# Nanobody edits against a DUF3253 domain-containing protein

The target was a DUF3253 domain-containing protein from Alphaproteobacteria.

Target sequence: MDDVTLKELMLEALEKAGGSSLSPSEFGRAAGGDPSGPKPAWRALLRQIERVAIVLESEGVLVALRKGKPVPISEAKGVIRYGPPPRV

Starting nanobody, numbered sequentially along the chain: EVQLVESGGGVVQPGGSLRLSCAASGSIRNIFAMAWYRQAPGKQRELVALIFSSGITNSADSVKGRFTISRVNAKDTVYLQMNSLRPEDTALYYCYMFFIDGGSGDDYWGQGTLVTVSS

Computed backbone of the complex, before any changes:
Amino acid sequence: MDDVTLKELMLEALEKAGGSSLSPSEFGRAAGGDPSGPKPAWRALLRQIERVAIVLESEGVLVALRKGKPVPISEAKGVIRYGPPPRV
Amino acid sequence: EVQLVESGGGVVQPGGSLRLSCAASGSIRNIFAMAWYRQAPGKQRELVALIFSSGITNSADSVKGRFTISRVNAKDTVYLQMNSLRPEDTALYYCYMFFIDGGSGDDYWGQGTLVTVSS
Repeated sequence: MDDVTLKELMLEALEKAGGSSLSPSEFGRAAGGDPSGPKPAWRALLRQIERVAIVLESEGVLVALRKGKPVPISEAKGVIRYGPPPRV
Repeated sequence: EVQLVESGGGVVQPGGSLRLSCAASGSIRNIFAMAWYRQAPGKQRELVALIFSSGITNSADSVKGRFTISRVNAKDTVYLQMNSLRPEDTALYYCYMFFIDGGSGDDYWGQGTLVTVSS
């Protein structure tokens, strides 16, 4: 799956989540990844999701959340989720 | 309770065609993605084709131009049209569906339908 298609998938998944956030694993499974399948393929998909998430963050259409609070993806440690930006 | 039921598998000659179908039973809402996976003997399970709720599709390179995934709008049914079948396509084919309900994603797997391509 190319980055353009994955980007569209991630935005659509966030829309379907109705304002809630999703984990990187949930995006991976939504994209047809198999966490019980080959580990290199799964890890590569998660890295691709993070790469696209960084692009979406820079465009102001996605935020990373740690314990419910926004954090830059580059500074995030531990468990994160991706969600829509706060309303303006 | 959600259960996925595959059908349409069988034995076919090289160059032949098959159409797989998968229907979800139970009360299902908010299906985000539907897919077909396959597992050949001695190999790991691999994604064959995926379709989102928007209708956007993605297929493995090995089946592009030969297999087409589709869904019927407003139904919990996904199809895989398999054309120009090769012996390498022999596998157990699994239906997969991914649901988003608020802040939670859930996935479901079928039991599989066997496709055998041999002369």

Every structure and binding outcome here was predicted by computer, and none was measured.

## Trial 1: aspartate 107 to arginine

The binder with aspartate 107 to arginine was predicted to underperform the incumbent, the starting design, by a wide margin. Asp107 in CDR3 had formed a salt bridge with the target's Arg29. The variant had no reliable pose, so its contacts were unknown, but putting a positive charge opposite an arginine probably turned attraction into repulsion. Asp107 stayed.

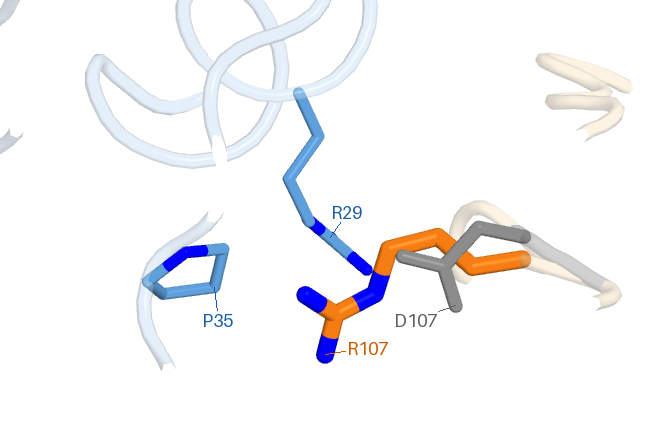
Aspartate 107 to arginine, overlaid on the earlier pose near target Arg29 and Pro35, with the old side chain gray, the new one orange and target residues blue. Dashes in these pictures mark polar contacts in a single prediction; the text counts only contacts that most of the models share.

## Trial 2: serine 54 to glycine

Basically, serine 54 to glycine pushed predicted binding sharply upward. Ser54 in CDR2 had hydrogen-bonded to the target's Glu12, and Gly54 did so through its backbone. The binder's Phe52 also gained contact with Glu12 while leaving target Met1. Glycine's flexibility may have let the loop fit more closely around the carboxylate. This variant became the incumbent.

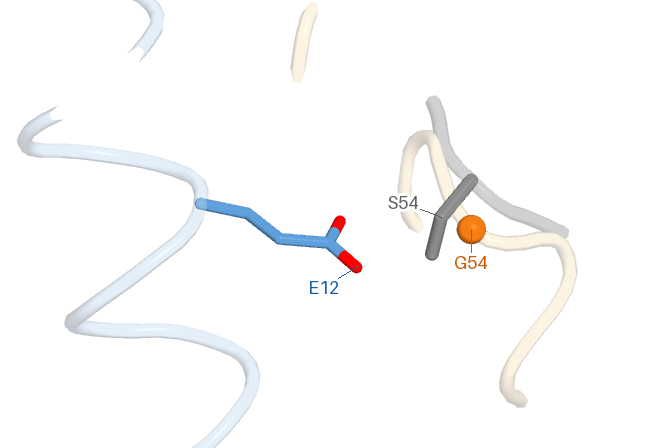
Serine 54 to glycine, with target Glu12.

## Trial 3: phenylalanine 52 to serine

With the incumbent as the baseline, phenylalanine 52 to serine raised predicted affinity. The CDR2 ring had rested against the target's Thr5, Leu9 and Glu12, whereas serine hydrogen-bonded to Glu12. A small hydroxyl probably suited that charged neighbor better.

Nearby, binder Ile56 picked up target Leu9, and binder Asn58 gained a hydrogen bond to the backbone of target Ala31. Binder Tyr96 lost its bond to the backbone of target Arg29. Ser52 was carried forward alongside Gly54.

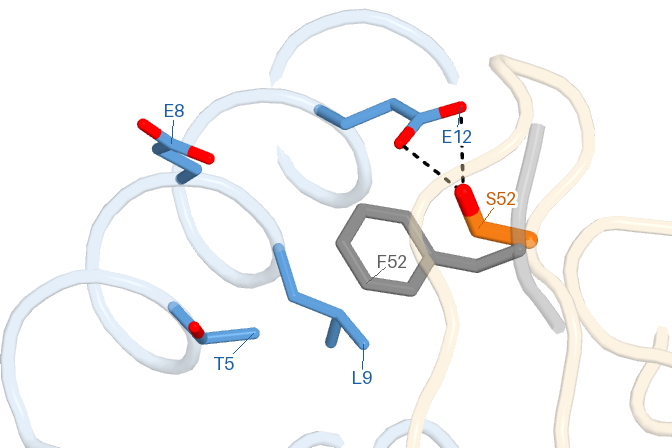
Phenylalanine 52 to serine, with target Thr5, Glu8, Leu9 and Glu12.

## Trial 4: tyrosine 96 to leucine

The binder with tyrosine 96 to leucine fell short of the incumbent in the prediction. Tyr96 in CDR3 had only grazed the target's Arg29, and leucine made no lasting contact. Binder Tyr37 and Gly105 gained hydrogen bonds, while the bond from binder Asn58 to target Ala31 disappeared. These shifts did not clearly explain the drop. Tyr96 was retained.

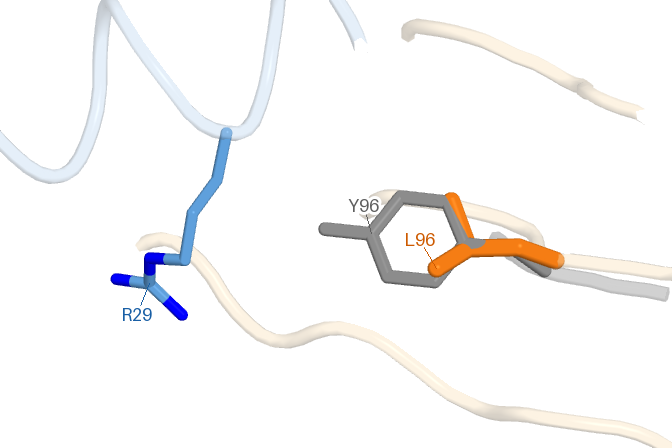
Tyrosine 96 to leucine, with target Arg29.

## Trial 5: aspartate 106 to alanine

Aspartate 106 to alanine left predicted binding about where it was. Neither side chain at this CDR3 position held a stable contact with the target, and a new backbone hydrogen bond from binder Gly102 to target Ser20 brought no clear benefit. Unlike the charge next door at 107, this one seemed dispensable. The incumbent stood.

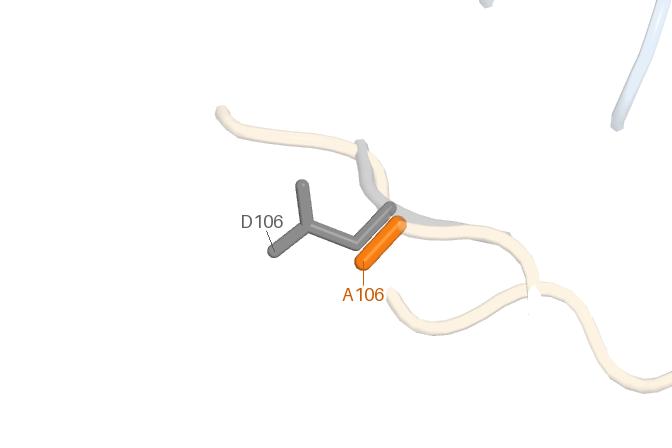
Aspartate 106 to alanine, with no target residue near enough to draw.

## Trial 6: isoleucine 28 to leucine

Against the incumbent, isoleucine 28 to leucine kept predicted affinity near baseline. This CDR1 position had no persistent target contact before or after, so exchanging similar hydrophobic side chains presumably changed little. The edit was not kept.

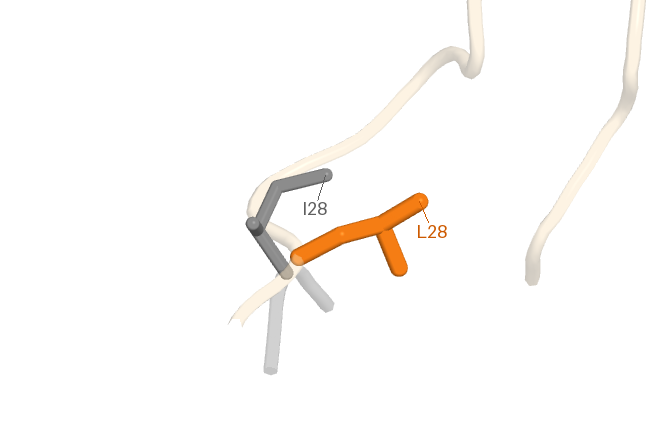
Isoleucine 28 to leucine, with no target residue within drawing range.

## Trial 7: isoleucine 56 to aspartate

The binder with isoleucine 56 to aspartate was predicted to do far worse than the incumbent. Ile56 in CDR2 had lain against the target's Glu8, Leu9 and Glu12. Aspartate gave up that packing and put a negative charge close to both glutamates, which likely repelled it. The bond from binder Gly102 to target Ser20 appeared here too, but Ile56 stayed.

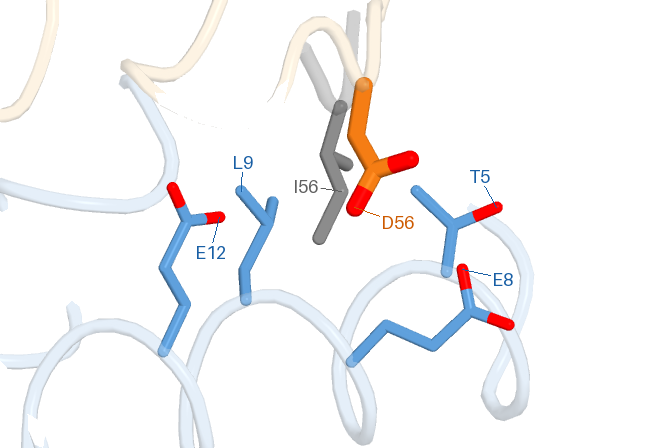
Isoleucine 56 to aspartate, with target Thr5, Glu8, Leu9 and Glu12.

## Trial 8: phenylalanine 32 to alanine

Basically, phenylalanine 32 to alanine pushed predicted binding downward. The CDR1 ring had covered the target's Leu9, Glu12, Ala13, Lys16 and Ala30, while alanine merely brushed Lys16. Binder Ala33 settled onto target Ala30, and binder Asn58 lost its bond to target Ala31. A methyl group was probably too small to bury this helical surface. The edit was dropped.

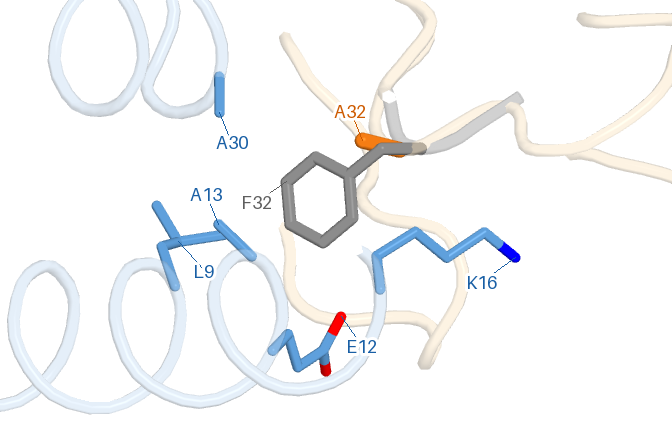
Phenylalanine 32 to alanine, with target Leu9, Glu12, Ala13, Lys16 and Ala30.

## Trial 9: asparagine 58 to tryptophan

Relative to the incumbent, asparagine 58 to tryptophan held predicted affinity roughly level. Asn58 in CDR2 had touched the target's Met1 and hydrogen-bonded to its Ala31 backbone. Tryptophan lost the bond and lay against Met1 and Thr5. Binder Leu50 also reached target Leu9, and binder Tyr96 regained its bond to target Arg29. The gains and the loss may have cancelled, and Asn58 remained.

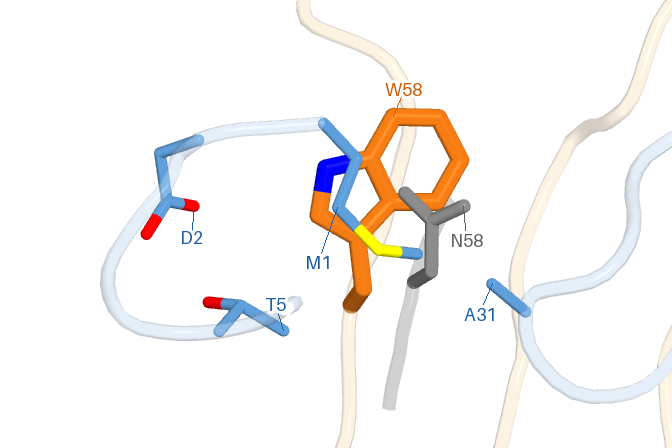
Asparagine 58 to tryptophan, with target Met1, Asp2, Thr5 and Ala31.

## Trial 10: tyrosine 96 to arginine

The binder with tyrosine 96 to arginine underperformed the incumbent in the model. In place of tyrosine's glancing contact with target Arg29, arginine hydrogen-bonded to the backbone of target Gly33. Binder Leu50 gained target Leu9, and binder Asn58 lost its bond to target Ala31. Since leucine had also fared worse, the tyrosine ring may have supported the binder's surface in a way its target contacts did not reveal. Tyr96 stayed.

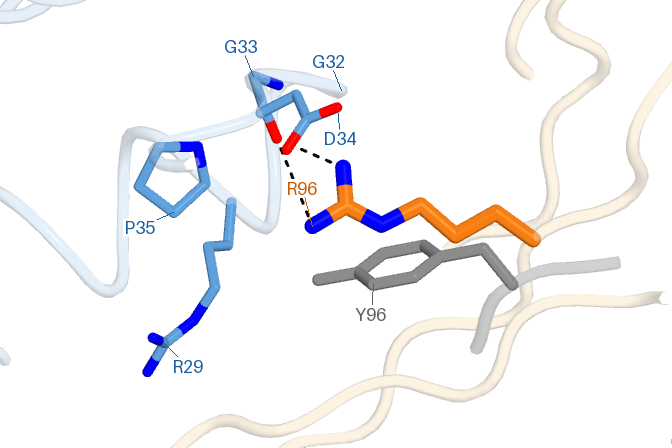
Tyrosine 96 to arginine, with target Arg29, Gly32, Gly33, Asp34 and Pro35.

## Trial 11: phenylalanine 32 to leucine

Phenylalanine 32 to leucine moved predicted binding essentially nowhere. Leucine kept only the target's Ala13 and Lys16 from the ring's footprint, and binder Ile100 lost contact with those same residues. In return, binder Asn30 hydrogen-bonded to the backbone of target Lys16, and binder Ala33 met target Ala30. Read alongside the alanine trial, this suggested that the site needed hydrophobic bulk, though not necessarily a ring. The incumbent kept Phe32.

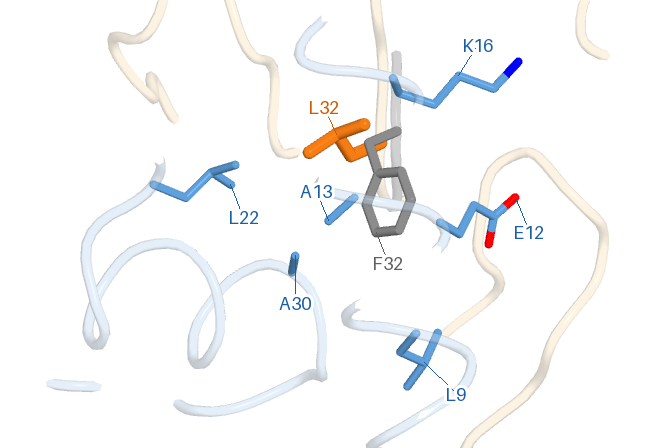
Phenylalanine 32 to leucine, with target Leu9, Glu12, Ala13, Lys16, Leu22 and Ala30.

## Trial 12: phenylalanine 98 to isoleucine

Compared with the incumbent, phenylalanine 98 to isoleucine lowered predicted affinity. Phe98 in CDR3 had sat against the target's Glu26, Arg29 and Ala30. Isoleucine only skimmed the target's Arg29, Ala30 and Gly32, and the backbone bond from binder Gly105 to target Glu26 was lost. The shorter, branched side chain apparently could not replace a broad, flat ring. The edit was discarded.

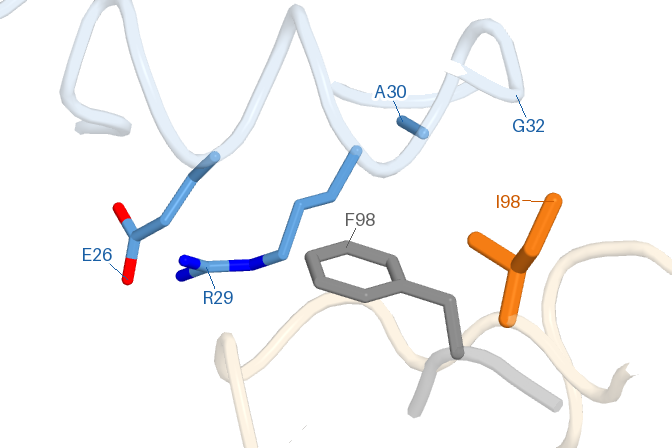
Phenylalanine 98 to isoleucine, with target Glu26, Arg29, Ala30 and Gly32.

## Trial 13: alanine 33 to asparagine

The binder with alanine 33 to asparagine was expected to bind less well than the incumbent. Ala33 in CDR1 had made only light contact with the target's Ala30. Asparagine pressed against that residue and hydrogen-bonded to the target backbone at Arg29 and Ala30, while binder Asn58 lost its bond to target Ala31. Crowding, or the cost of stripping water from an amide, may have outweighed the new bonds. Ala33 was kept.

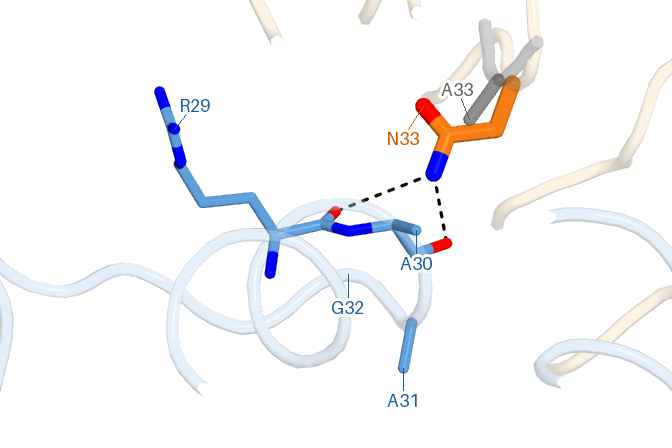
Alanine 33 to asparagine, with target Arg29, Ala30, Ala31 and Gly32.

## Trial 14: isoleucine 56 to leucine

Basically, isoleucine 56 to leucine made no real difference to predicted binding. Leucine covered the same target residues, Glu8, Leu9 and Glu12, so being nonpolar seemed to matter more than exact branching. Binder Tyr96 regained its bond to target Arg29, and binder Asn58 lost its bond to target Ala31. That loss was therefore unlikely to explain the earlier drops by itself. The incumbent was unchanged.

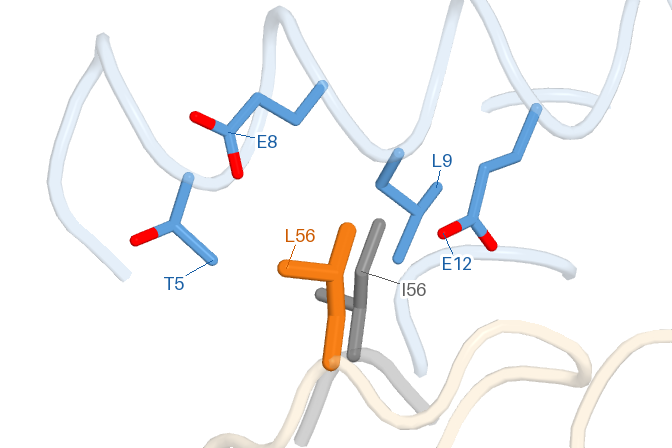
Isoleucine 56 to leucine, with target Thr5, Glu8, Leu9 and Glu12.

## Trial 15: phenylalanine 98 to aspartate

With the incumbent as the baseline, phenylalanine 98 to aspartate lowered predicted affinity steeply. Aspartate still touched the target's Arg29 but gave up Glu26 and Ala30. The salt bridge from binder Asp107 to target Arg29 also vanished, as did the bond from binder Asn58 to target Ala31. Losing both the ring and the existing ion pair probably made this costlier than isoleucine. Phe98 stayed.

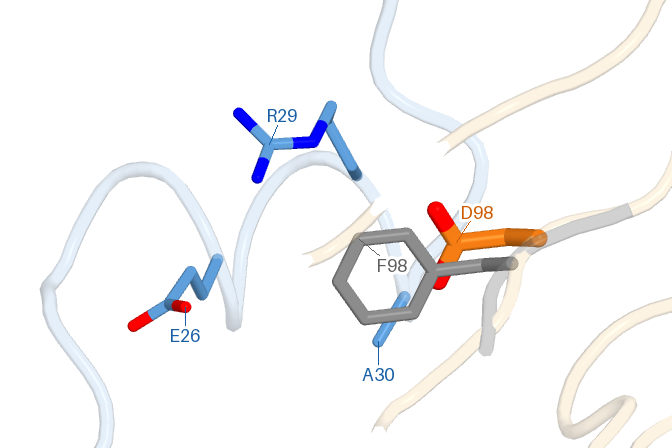
Phenylalanine 98 to aspartate, with target Glu26, Arg29 and Ala30.

## Trial 16: threonine 57 to isoleucine

The binder with threonine 57 to isoleucine was predicted to outbind the incumbent. Both side chains at this CDR2 position made only marginal contact with the target's Thr5, and no other contacts changed, so the interface did not explain the gain. Ile57 joined Ser52 and Gly54 in the new incumbent.

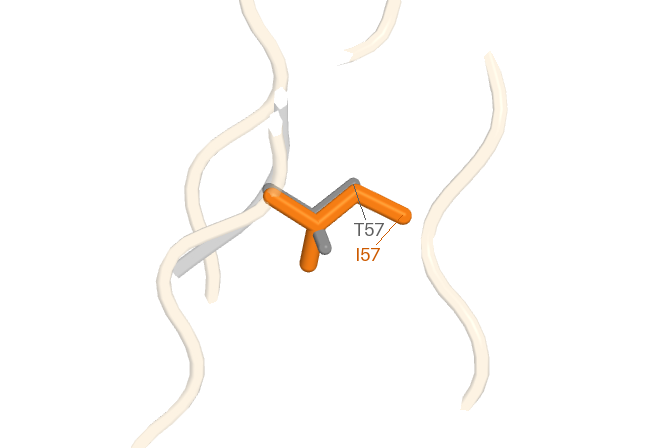
Threonine 57 to isoleucine, with no target residue close enough to show.

## Trial 17: leucine 50 to tyrosine

Leucine 50 to tyrosine pushed predicted binding a long way downward. Leu50 in CDR2 had rested on the target's Ala31. Tyrosine spread across the target's Leu9, Ala30, Ala31 and Gly32 and hydrogen-bonded to the Ala30 backbone.

The surrounding interface also shifted. Binder Tyr37 gained target Asp34, and binder Tyr96 and Asp107 gained target Pro35. Binder Gln44, Leu47 and Asn58 lost their contacts with target Pro38, Gly32 and Ala31, respectively. The larger ring may have wedged the nanobody into a poorer fit despite touching more of the target. Leu50 was retained.

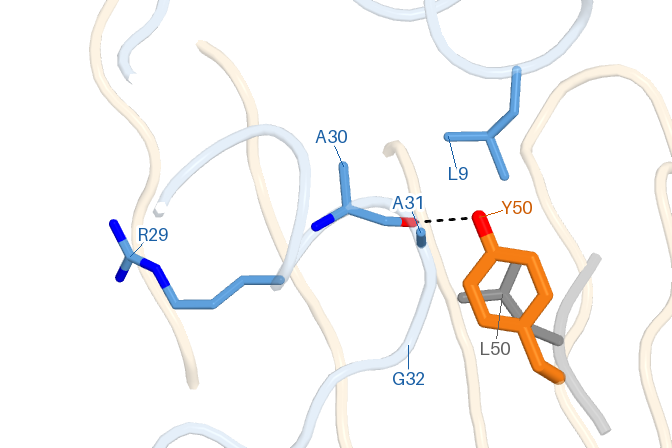
Leucine 50 to tyrosine, with target Leu9, Arg29, Ala30, Ala31 and Gly32.

## The final design and what the target wants

The best design combined serine 54 to glycine, phenylalanine 52 to serine and threonine 57 to isoleucine. It was predicted to bind far better than the start, with a confidently modelled interface.

Final sequence: EVQLVESGGGVVQPGGSLRLSCAASGSIRNIFAMAWYRQAPGKQRELVALISSGGIINSADSVKGRFTISRVNAKDTVYLQMNSLRPEDTALYYCYMFFIDGGSGDDYWGQGTLVTVSS

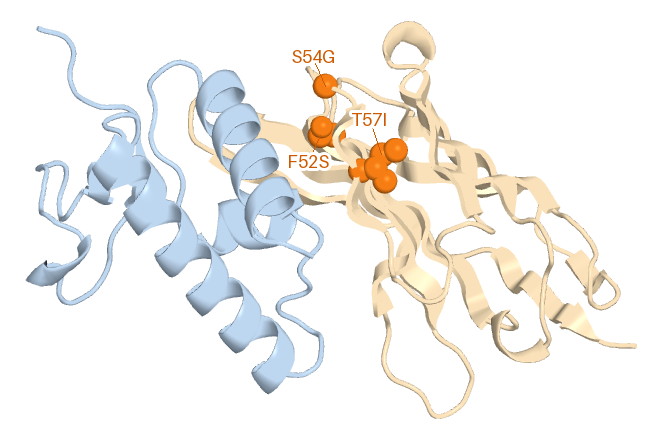
The final complex, with the target pale blue, the binder pale orange and side chains that differ from the start as orange spheres.

Around the target's Glu12, the predictions favored small CDR2 residues able to donate hydrogen bonds: Ser52, Ser53 and the Gly54 backbone. Beside them, binder position 56 needed a nonpolar side chain over target Glu8 and Leu9, with isoleucine and leucine about equal. Isoleucine was preferred to threonine at 57, for unclear reasons.

On the target's helical surface, the predictions favored phenylalanine or leucine at binder position 32, against Ala13 and Lys16. Target Arg29 was best served by the binder's Phe98 ring and negatively charged Asp107, with tyrosine retained at 96. Binder Ile100 against target Ala13, Lys16, Ala17 and Leu22, and the salt bridge from framework Arg45 to target Asp34, also formed part of the interface but were never varied. Binder positions 28, 58 and 106 tolerated the substitutions tried.

The predictions argued against a positive charge at binder position 107, an acid at 56 or 98, and shrinking 32 to alanine. Near the target's Ala30 and Ala31, they favored keeping the binder's compact Ala33 and Leu50, since the larger, more polar replacements fared worse even though they added hydrogen bonds.